# A nanobody against Luteimonas acyl carrier protein, residue by residue

Target, an acyl carrier protein from Luteimonas: MENSAILRRLTEMLQERVGSTDIPITAQTRLQELGIDSIIQVDIMLDLESELDFTFKSMSLPKDPTVEQIVALIQDAMAGGQTA

Starting nanobody: QVQLQESGGGLVQAGGSLRLSCAASGSISGITAMGWYRQAPGKQRELVAVILGGEILYADSVKGRFTISRDNAKNTVYLQMDSLRPEDTAVYYCNAWSSGPRPQRYWGQGTQVTVSS

In silico complex, binder last:
Amino acid sequence: MENSAILRRLTEMLQERVGSTDIPITAQTRLQELGIDSIIQVDIMLDLESELDFTFKSMSLPKDPTVEQIVALIQDAMAGGQTA
Amino acid sequence: QVQLQESGGGLVQAGGSLRLSCAASGSISGITAMGWYRQAPGKQRELVAVILGGEILYADSVKGRFTISRDNAKNTVYLQMDSLRPEDTAVYYCNAWSSGPRPQRYWGQGTQVTVSS
Repeated sequence: MENSAILRRLTEMLQERVGSTDIPITAQTRLQELGIDSIIQVDIMLDLESELDFTFKSMSLPKDPTVEQIVALIQDAMAGGQTA
Repeated sequence: QVQLQESGGGLVQAGGSLRLSCAASGSISGITAMGWYRQAPGKQRELVAVILGGEILYADSVKGRFTISRDNAKNTVYLQMDSLRPEDTAVYYCNAWSSGPRPQRYWGQGTQVTVSS
């Protein structure tokens, strides 16, 4: 799966939780800036696993992660589990 | 395959308590997380409590009122719901995440919790 597709889907999920479009969501946006707490973060990660058919290597994210850090974790997990 | 069986729902007055149970059976060795979702009419399903690799997380709306616990010998998770409010009214679903041969969620049938004022 391409990096841009993962970023797009993650951004959509974050937008749904925030509800407002006043806060720009970019690759450098931190989840805490959006008011997303730990359980919402876990919920998003578990939804991504089932939707994109992969398993995170760890559900322990870096403290206060950016969007691009999460995308990188997804790509890393998919590279370890993906097949051509 | 994993089968999940919920029990413990019902009608209760505001301020009351209920305890939900979810027993897992089948190919349970791959389960990495178990938790409870709820869905009220016209609203999105939301995760309210989860046990993930020994860590426990709660939604802010239920912290201090709900307690998730696990009995490993029975492969059962519980949700103790205290100080119930009308806004807790929903169908509560048990969910398990399994890494299996492919990552997969398993859902229970759901149990109705109705909190009357």

The site centers on a helical stretch of the target, where hydrophobic I39, V42 and L46 lie among acidic D43, D47 and E49, with loop residues D37, D53, F54, T55 and M59 nearby. The nanobody's CDR2 covers the I39/V42 end, its framework Y37 and L47 meet target D43, and CDR3 reaches from target L46 to F54. Both chains are numbered sequentially, without an antibody numbering scheme.

All structures and outcomes here are computed predictions, and real binding may differ. Each mutant carries replacements in the nanobody and is compared with the incumbent, the best design so far.

## The CDR3 and CDR2 contacts

S29A/W97L/R105H scores below the starting design. Originally, W97 rests on target L46 and R105 forms a salt bridge with target D47, while S29 in CDR1 has no stable partner. The mutant cannot be placed reliably, so its contacts offer no explanation.

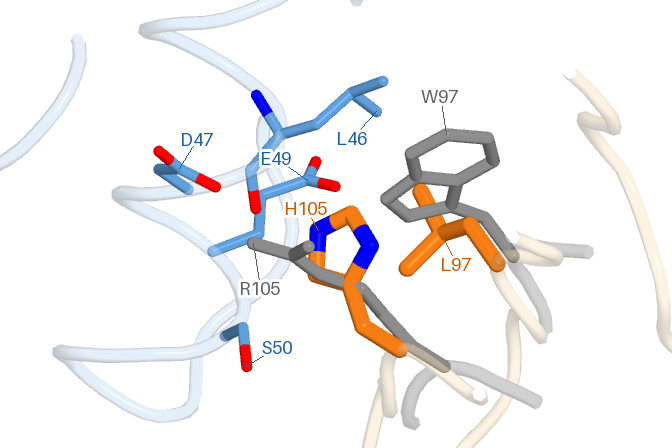
R105H and W97L near target L46, D47, E49 and S50, with old side chains in gray, new ones in orange and target residues in blue. The close-ups each come from a single predicted structure, whose polar contacts are dashed; some don't hold up in repeat predictions, and the text doesn't count them.

L57F is predicted to be tolerated, with no real change. The CDR2 phenylalanine covers target S38, I39 and V42 just as leucine does, so the extra bulk finds nothing new.

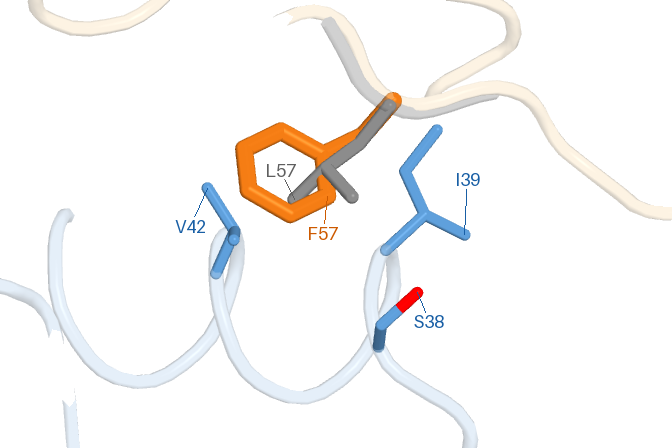
L57F beside target S38, I39 and V42.

L52N/L57R/Y58A gives a predicted loss, and its binding position is uncertain. The two leucines normally cover target S38, I39, V42 and M59, while Y58 only grazes I39. Putting polar and charged groups on this largely greasy patch is a plausible cause.

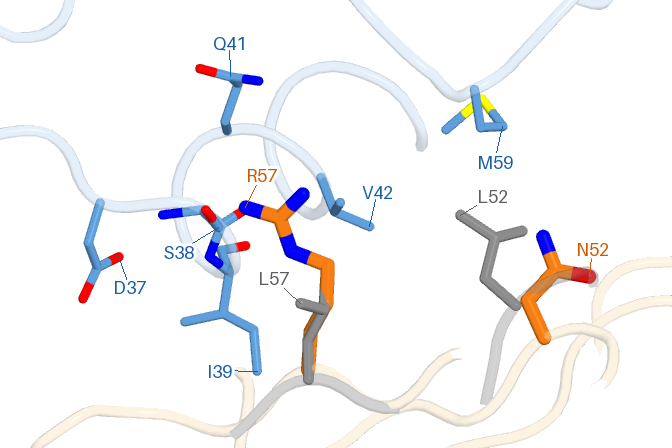
L57R and L52N, overlaid on the earlier pose, near target S38, I39, V42 and M59.

Y58N leaves computed binding about level. Both side chains merely brush target I39, suggesting that the ring contributes little.

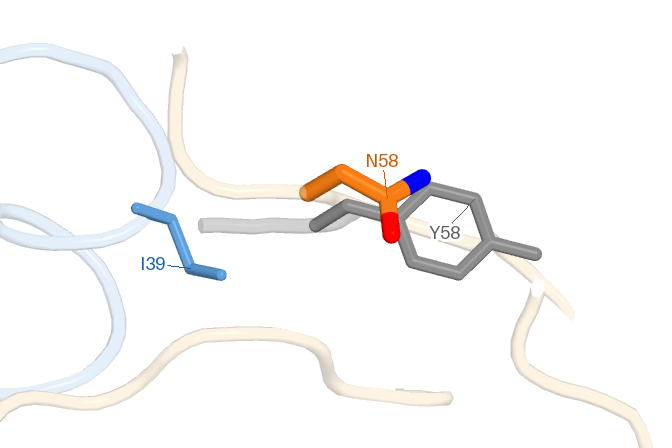
Y58N next to target I39.

A59Y/R102D is computed to be unfavorable, with no dependable placement. A59 sits at the edge of target I39, and R102 in CDR3 pairs with target D53. Crowding from the tyrosine or repulsion between the aspartates could be responsible.

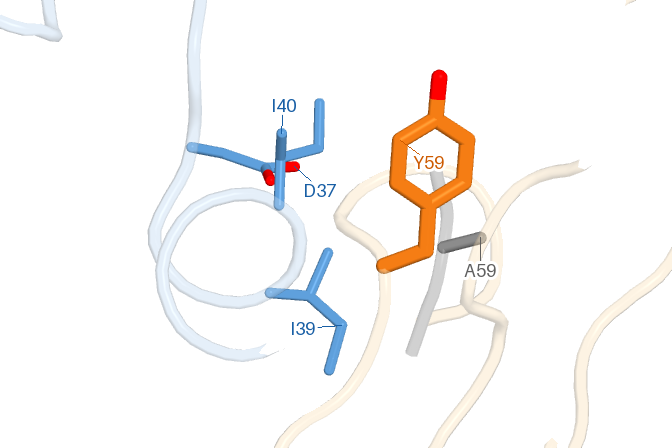
A59Y near target D37, I39 and I40.

With L52A/Y58A/P103R, computed binding goes down and the docking is again unresolved. The mutant trims the leucine lying on target V42 and M59, shortens peripheral Y58, and replaces the proline against target D53 and F54. These effects cannot be separated.

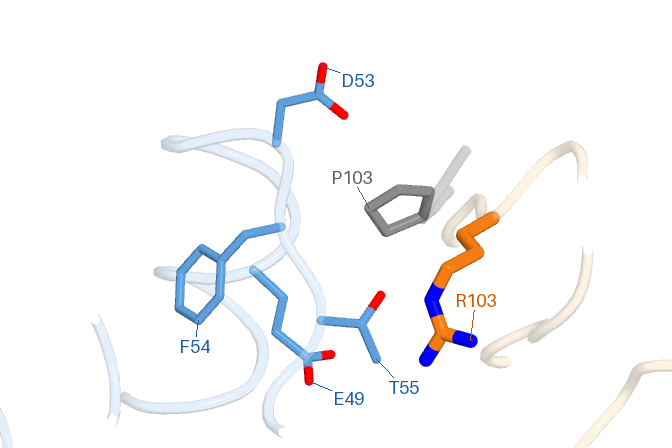
P103R, overlaid on the earlier pose, near target E49, D53, F54 and T55.

## Around target L46 and E49

V50F/W97L/P103K scores about the same as the starting design, which is still the incumbent. Position 50 trades target I39 for L46, and L97 touches target L46 and E49. K103 forms a salt bridge with target E49, a hydrogen bond to T55 and a backbone hydrogen bond to D53. The new polar contacts bring no net benefit, perhaps because they are offset elsewhere.

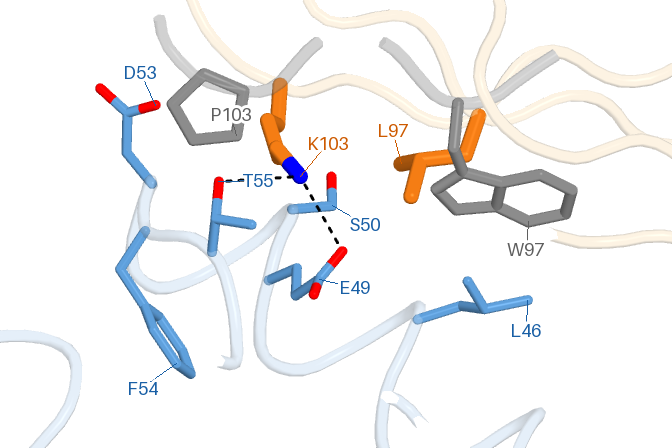
P103K and W97L among target L46, E49, D53 and T55.

W97Y is predicted to be advantageous and becomes the incumbent. Tyrosine keeps tryptophan's contact with target L46 and adds a hydrogen bond to E49. The nanobody's R105 also gains contact with target L46 and a hydrogen bond to the D43 backbone. A slimmer ring with a polar tip may suit this boundary between greasy and acidic surface.

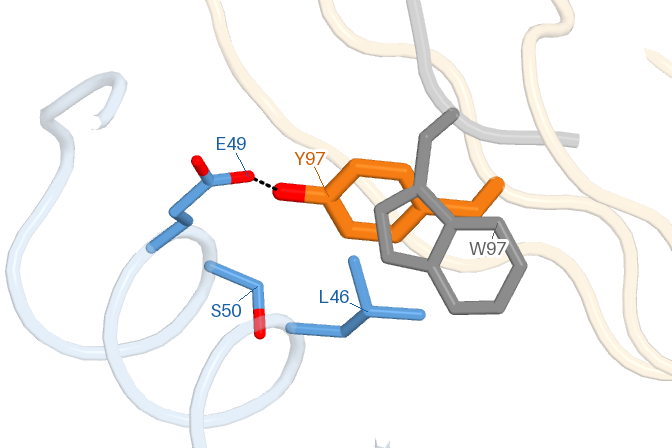
W97Y beside target L46, E49 and S50.

V50I/R102V makes no appreciable predicted difference. Isoleucine sits more firmly on target I39 than valine does. R102 is by now only marginally in touch with target D53, as is V102, so there is probably little to lose there.

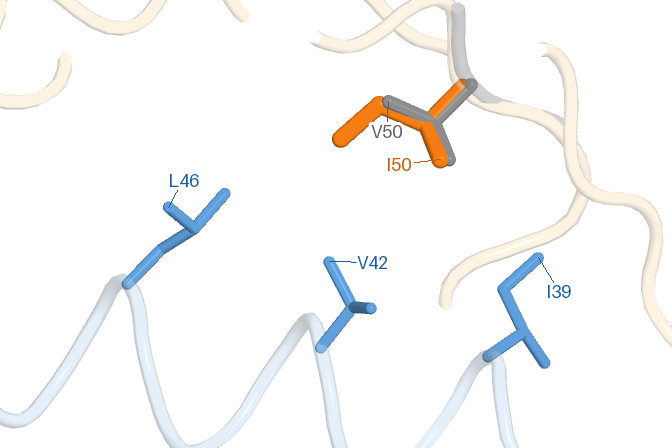
V50I near target I39, V42 and L46.

Y97A scores level with the incumbent, which keeps its tyrosine. The hydrogen bond to target E49 disappears, as does the one from R105 to the target D43 backbone. Alanine still touches target L46, however, and the nanobody's A33 joins it. The bond to E49 therefore looks dispensable, and relief from tryptophan's bulk may explain part of the earlier gain.

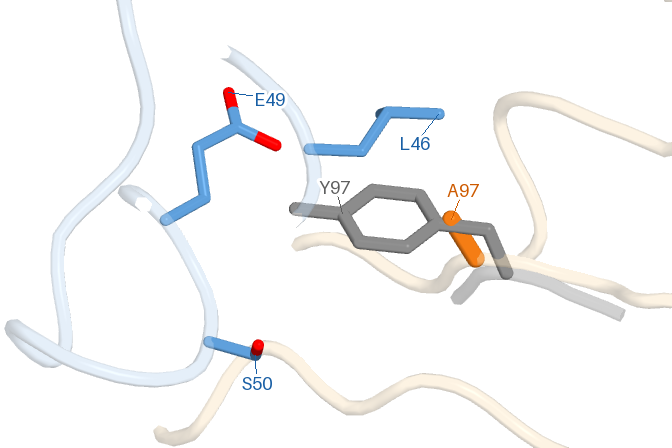
Y97A beside target L46, E49 and S50.

L52I is computed to be neutral and is not kept. Isoleucine retains leucine's contact with target V42 and extends to L46, a similar hydrophobic fit.

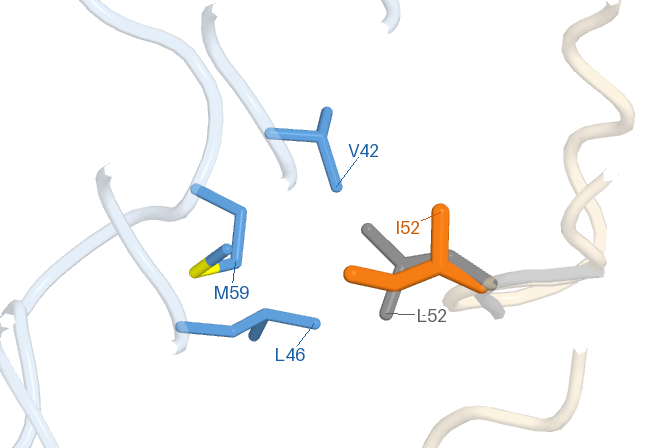
L52I near target V42, L46 and M59.

R105Y is predicted to be damaging. Arginine forms salt bridges with target D43 and D47 and bonds to the D43 backbone. Tyrosine gives these up, though it stays on target L46 and hydrogen-bonds to both the side chain and backbone of D47. Its large ring may fit this acidic spot less well, but the contacts do not settle the cause.

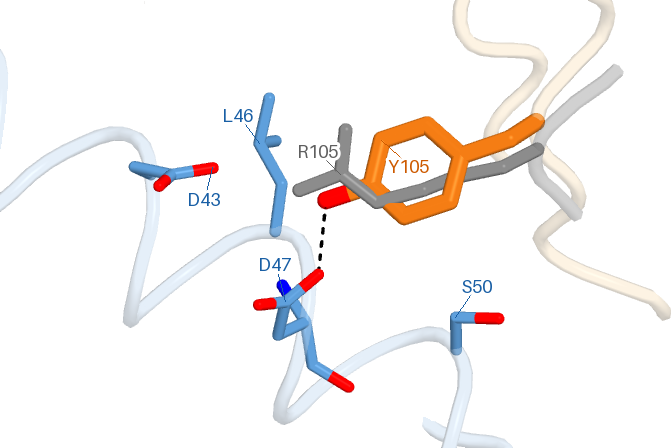
R105Y among target D43, L46, D47 and S50.

L52I/S99R brings a predicted gain and takes over as incumbent. I52 now leans on target L46 instead of V42. Where S99 in CDR3 has no lasting contact, arginine forms a salt bridge with target E49 and lies against T55. Since L52I alone is neutral, the arginine probably drives the gain, though the two may cooperate.

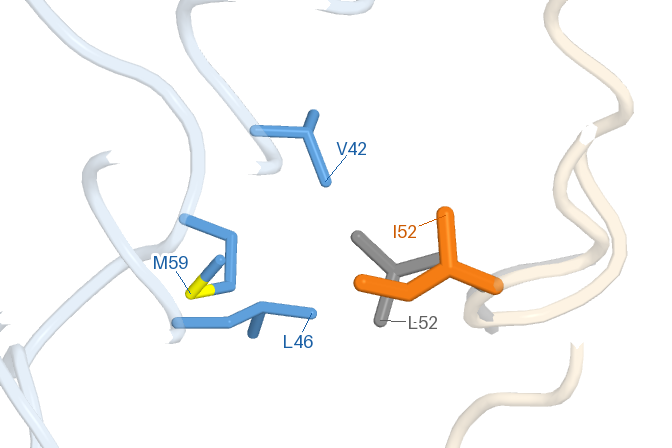
L52I, from the L52I/S99R mutant, near target V42, L46 and M59.

## Positions 57 and 58 together with 97

L57I/Y58G/Y97E scores below the incumbent. I57 preserves the contacts with target I39 and V42, and position 58 stays peripheral. E97, however, puts a negative charge beside target E49 in place of a hydrogen bond, and tyrosine's contact with L46 goes. Despite new contacts elsewhere, R105 lets go of target D43, and V50 of target I39. Charge repulsion is the likeliest suspect, although it is not isolated.

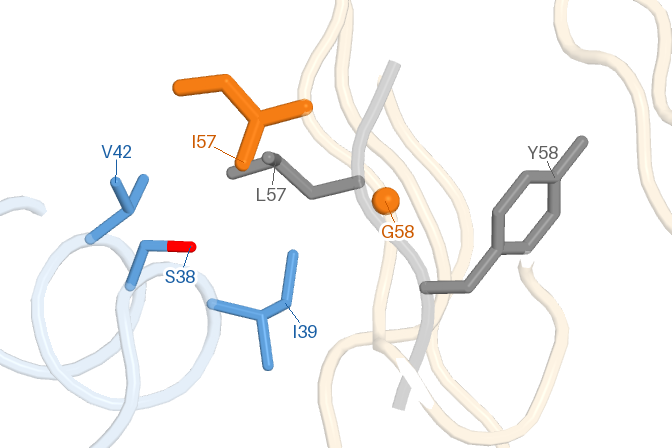
L57I and Y58G near target S38, I39 and V42.

Computed binding goes down with L57S/Y58F/Y97D. Serine leaves target V42 and hardly reaches I39, while F58 remains marginal. D97 only skims target L46 and loses the bond to E49, and R99 moves from target T55 to M59. Thinner hydrophobic cover and an acid facing an acidic surface could both contribute.

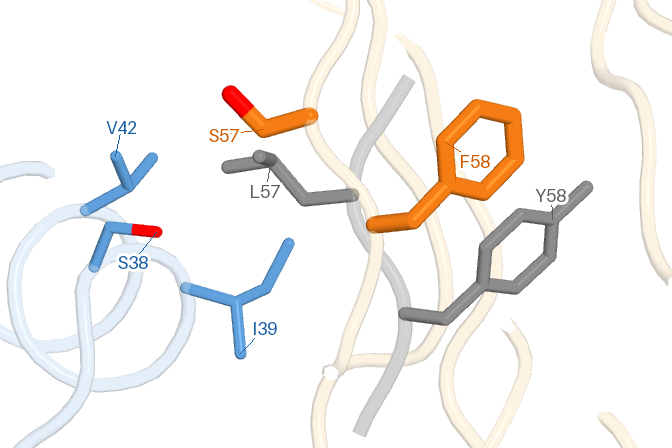
L57S and Y58F near target S38, I39 and V42.

## The CDR3 loop and CDR1

G100P/R105H is computed to be favorable and is the new incumbent. Histidine gives up arginine's salt bridges with target D43 and D47, but rests on L46 and hydrogen-bonds to D47. The nanobody's Y97 gains a bond to the target L46 backbone. Position 100 has no steady contact before or after, though proline may stiffen the loop. Neither replacement can be credited alone, but a salt bridge at 105 appears optional.

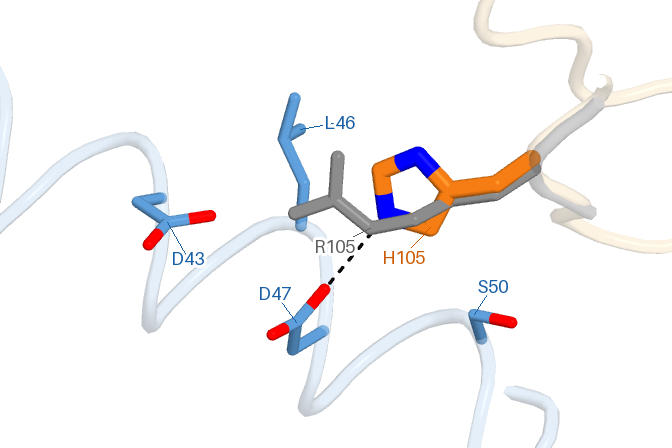
R105H among target D43, L46, D47 and S50.

G30S/T32D/M34L scores above the incumbent and replaces it. None of these CDR1 positions holds a stable contact with the target in either version, so the contacts do not explain the gain. An effect on loop shape is possible.

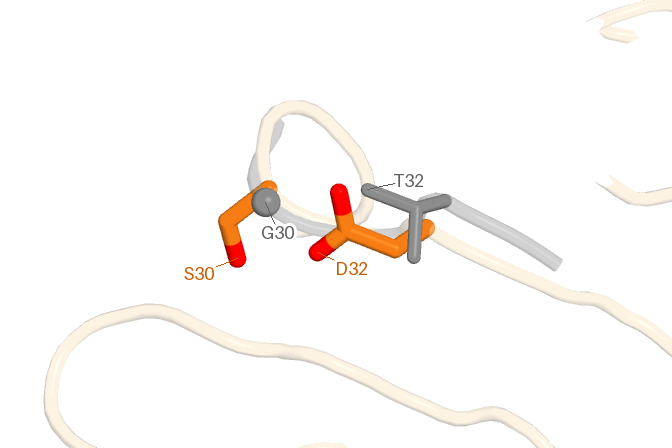
G30S and T32D, with no target residue close enough to be drawn.

## The CDR3 and CDR2 ends of the site

Y97W/R99P gives a large predicted loss, and the nanobody shifts on the target. W97 leaves tyrosine's place at target L46 and E49 for target T55, K57, S58 and M59. Proline loses arginine's salt bridge with E49 and its contact with T55. In CDR2, I52 comes off target L46 and L57 off target V42. Removing both polar links to E49 while adding bulk may unseat the loop.

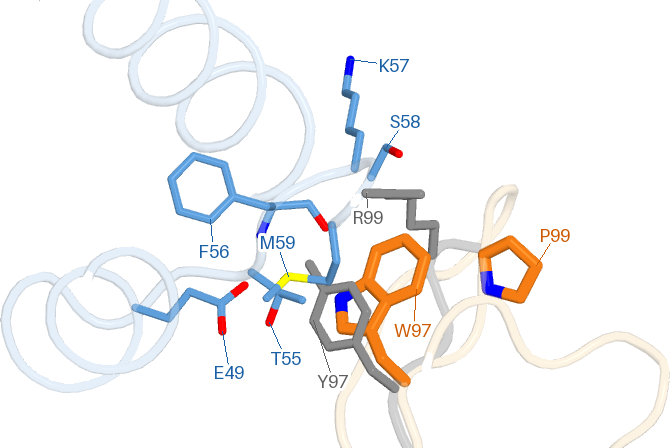
Y97W and R99P near target E49, T55, K57, S58 and M59, with the old binder overlaid on the new pose.

L57F/A59P scores far below the incumbent, also with a shifted pose. F57 keeps target V42 but exchanges I39 for M59, while P59 presses on target I39, which alanine only grazes. New hydrogen bonds form from CDR2, but framework Y37 and L47 lose target D43, and V50 loses target I39. L57F alone is tolerated in the starting design, which casts suspicion on the proline or the combination.

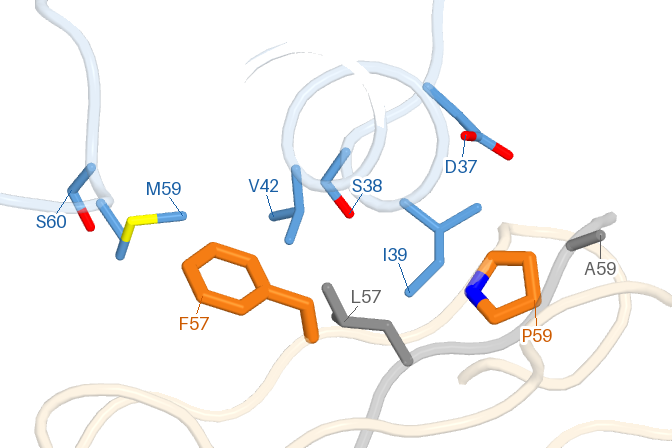
L57F and A59P near target S38, I39, V42 and M59.

## The resulting design

The best design overall is G30S/T32D/M34L/L52I/W97Y/S99R/G100P/R105H. Its predicted binding is far above that of the start, with moderate confidence in the modelled interface.

Final sequence: QVQLQESGGGLVQAGGSLRLSCAASGSISSIDALGWYRQAPGKQRELVAVIIGGEILYADSVKGRFTISRDNAKNTVYLQMDSLRPEDTAVYYCNAYSRPPRPQHYWGQGTQVTVSS

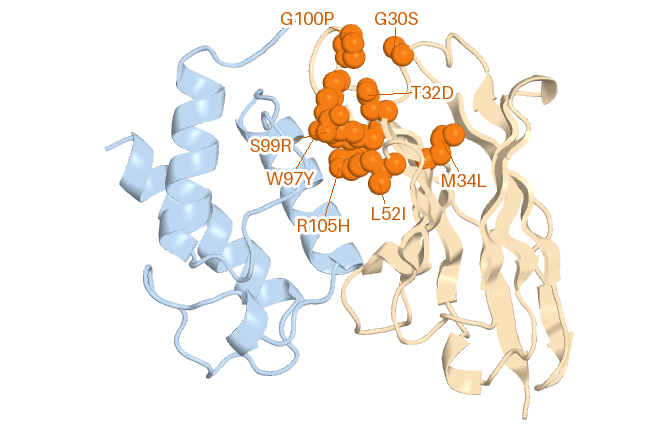
The whole final complex, with the target in pale blue, the nanobody in pale orange and side chains that differ from the start as orange spheres.

## What this target wants

The predictions favor hydrophobic cover over target I39, V42 and L46, supplied by aliphatic side chains at nanobody positions 47, 50, 52 and 57, with framework Y37 hydrogen-bonding to target D43. Along the acidic edge, they favor arginine at 99 to pair with target E49, and tyrosine over tryptophan at 97, where alanine does about as well. Histidine at 105, in company with P100, serves target L46 and D47, while P103 rests against target E49 and S50. Position 58 looks permissive, as does 102 once Y97 is present. The CDR1 replacements help as a group, for reasons the contacts do not show.

The clearest single replacement to avoid is tyrosine at 105. From mutants with several replacements, the predictions also argue against acids at 97, polar residues at 52 and 57, tyrosine or proline at 59, and tryptophan at 97 combined with proline at 99.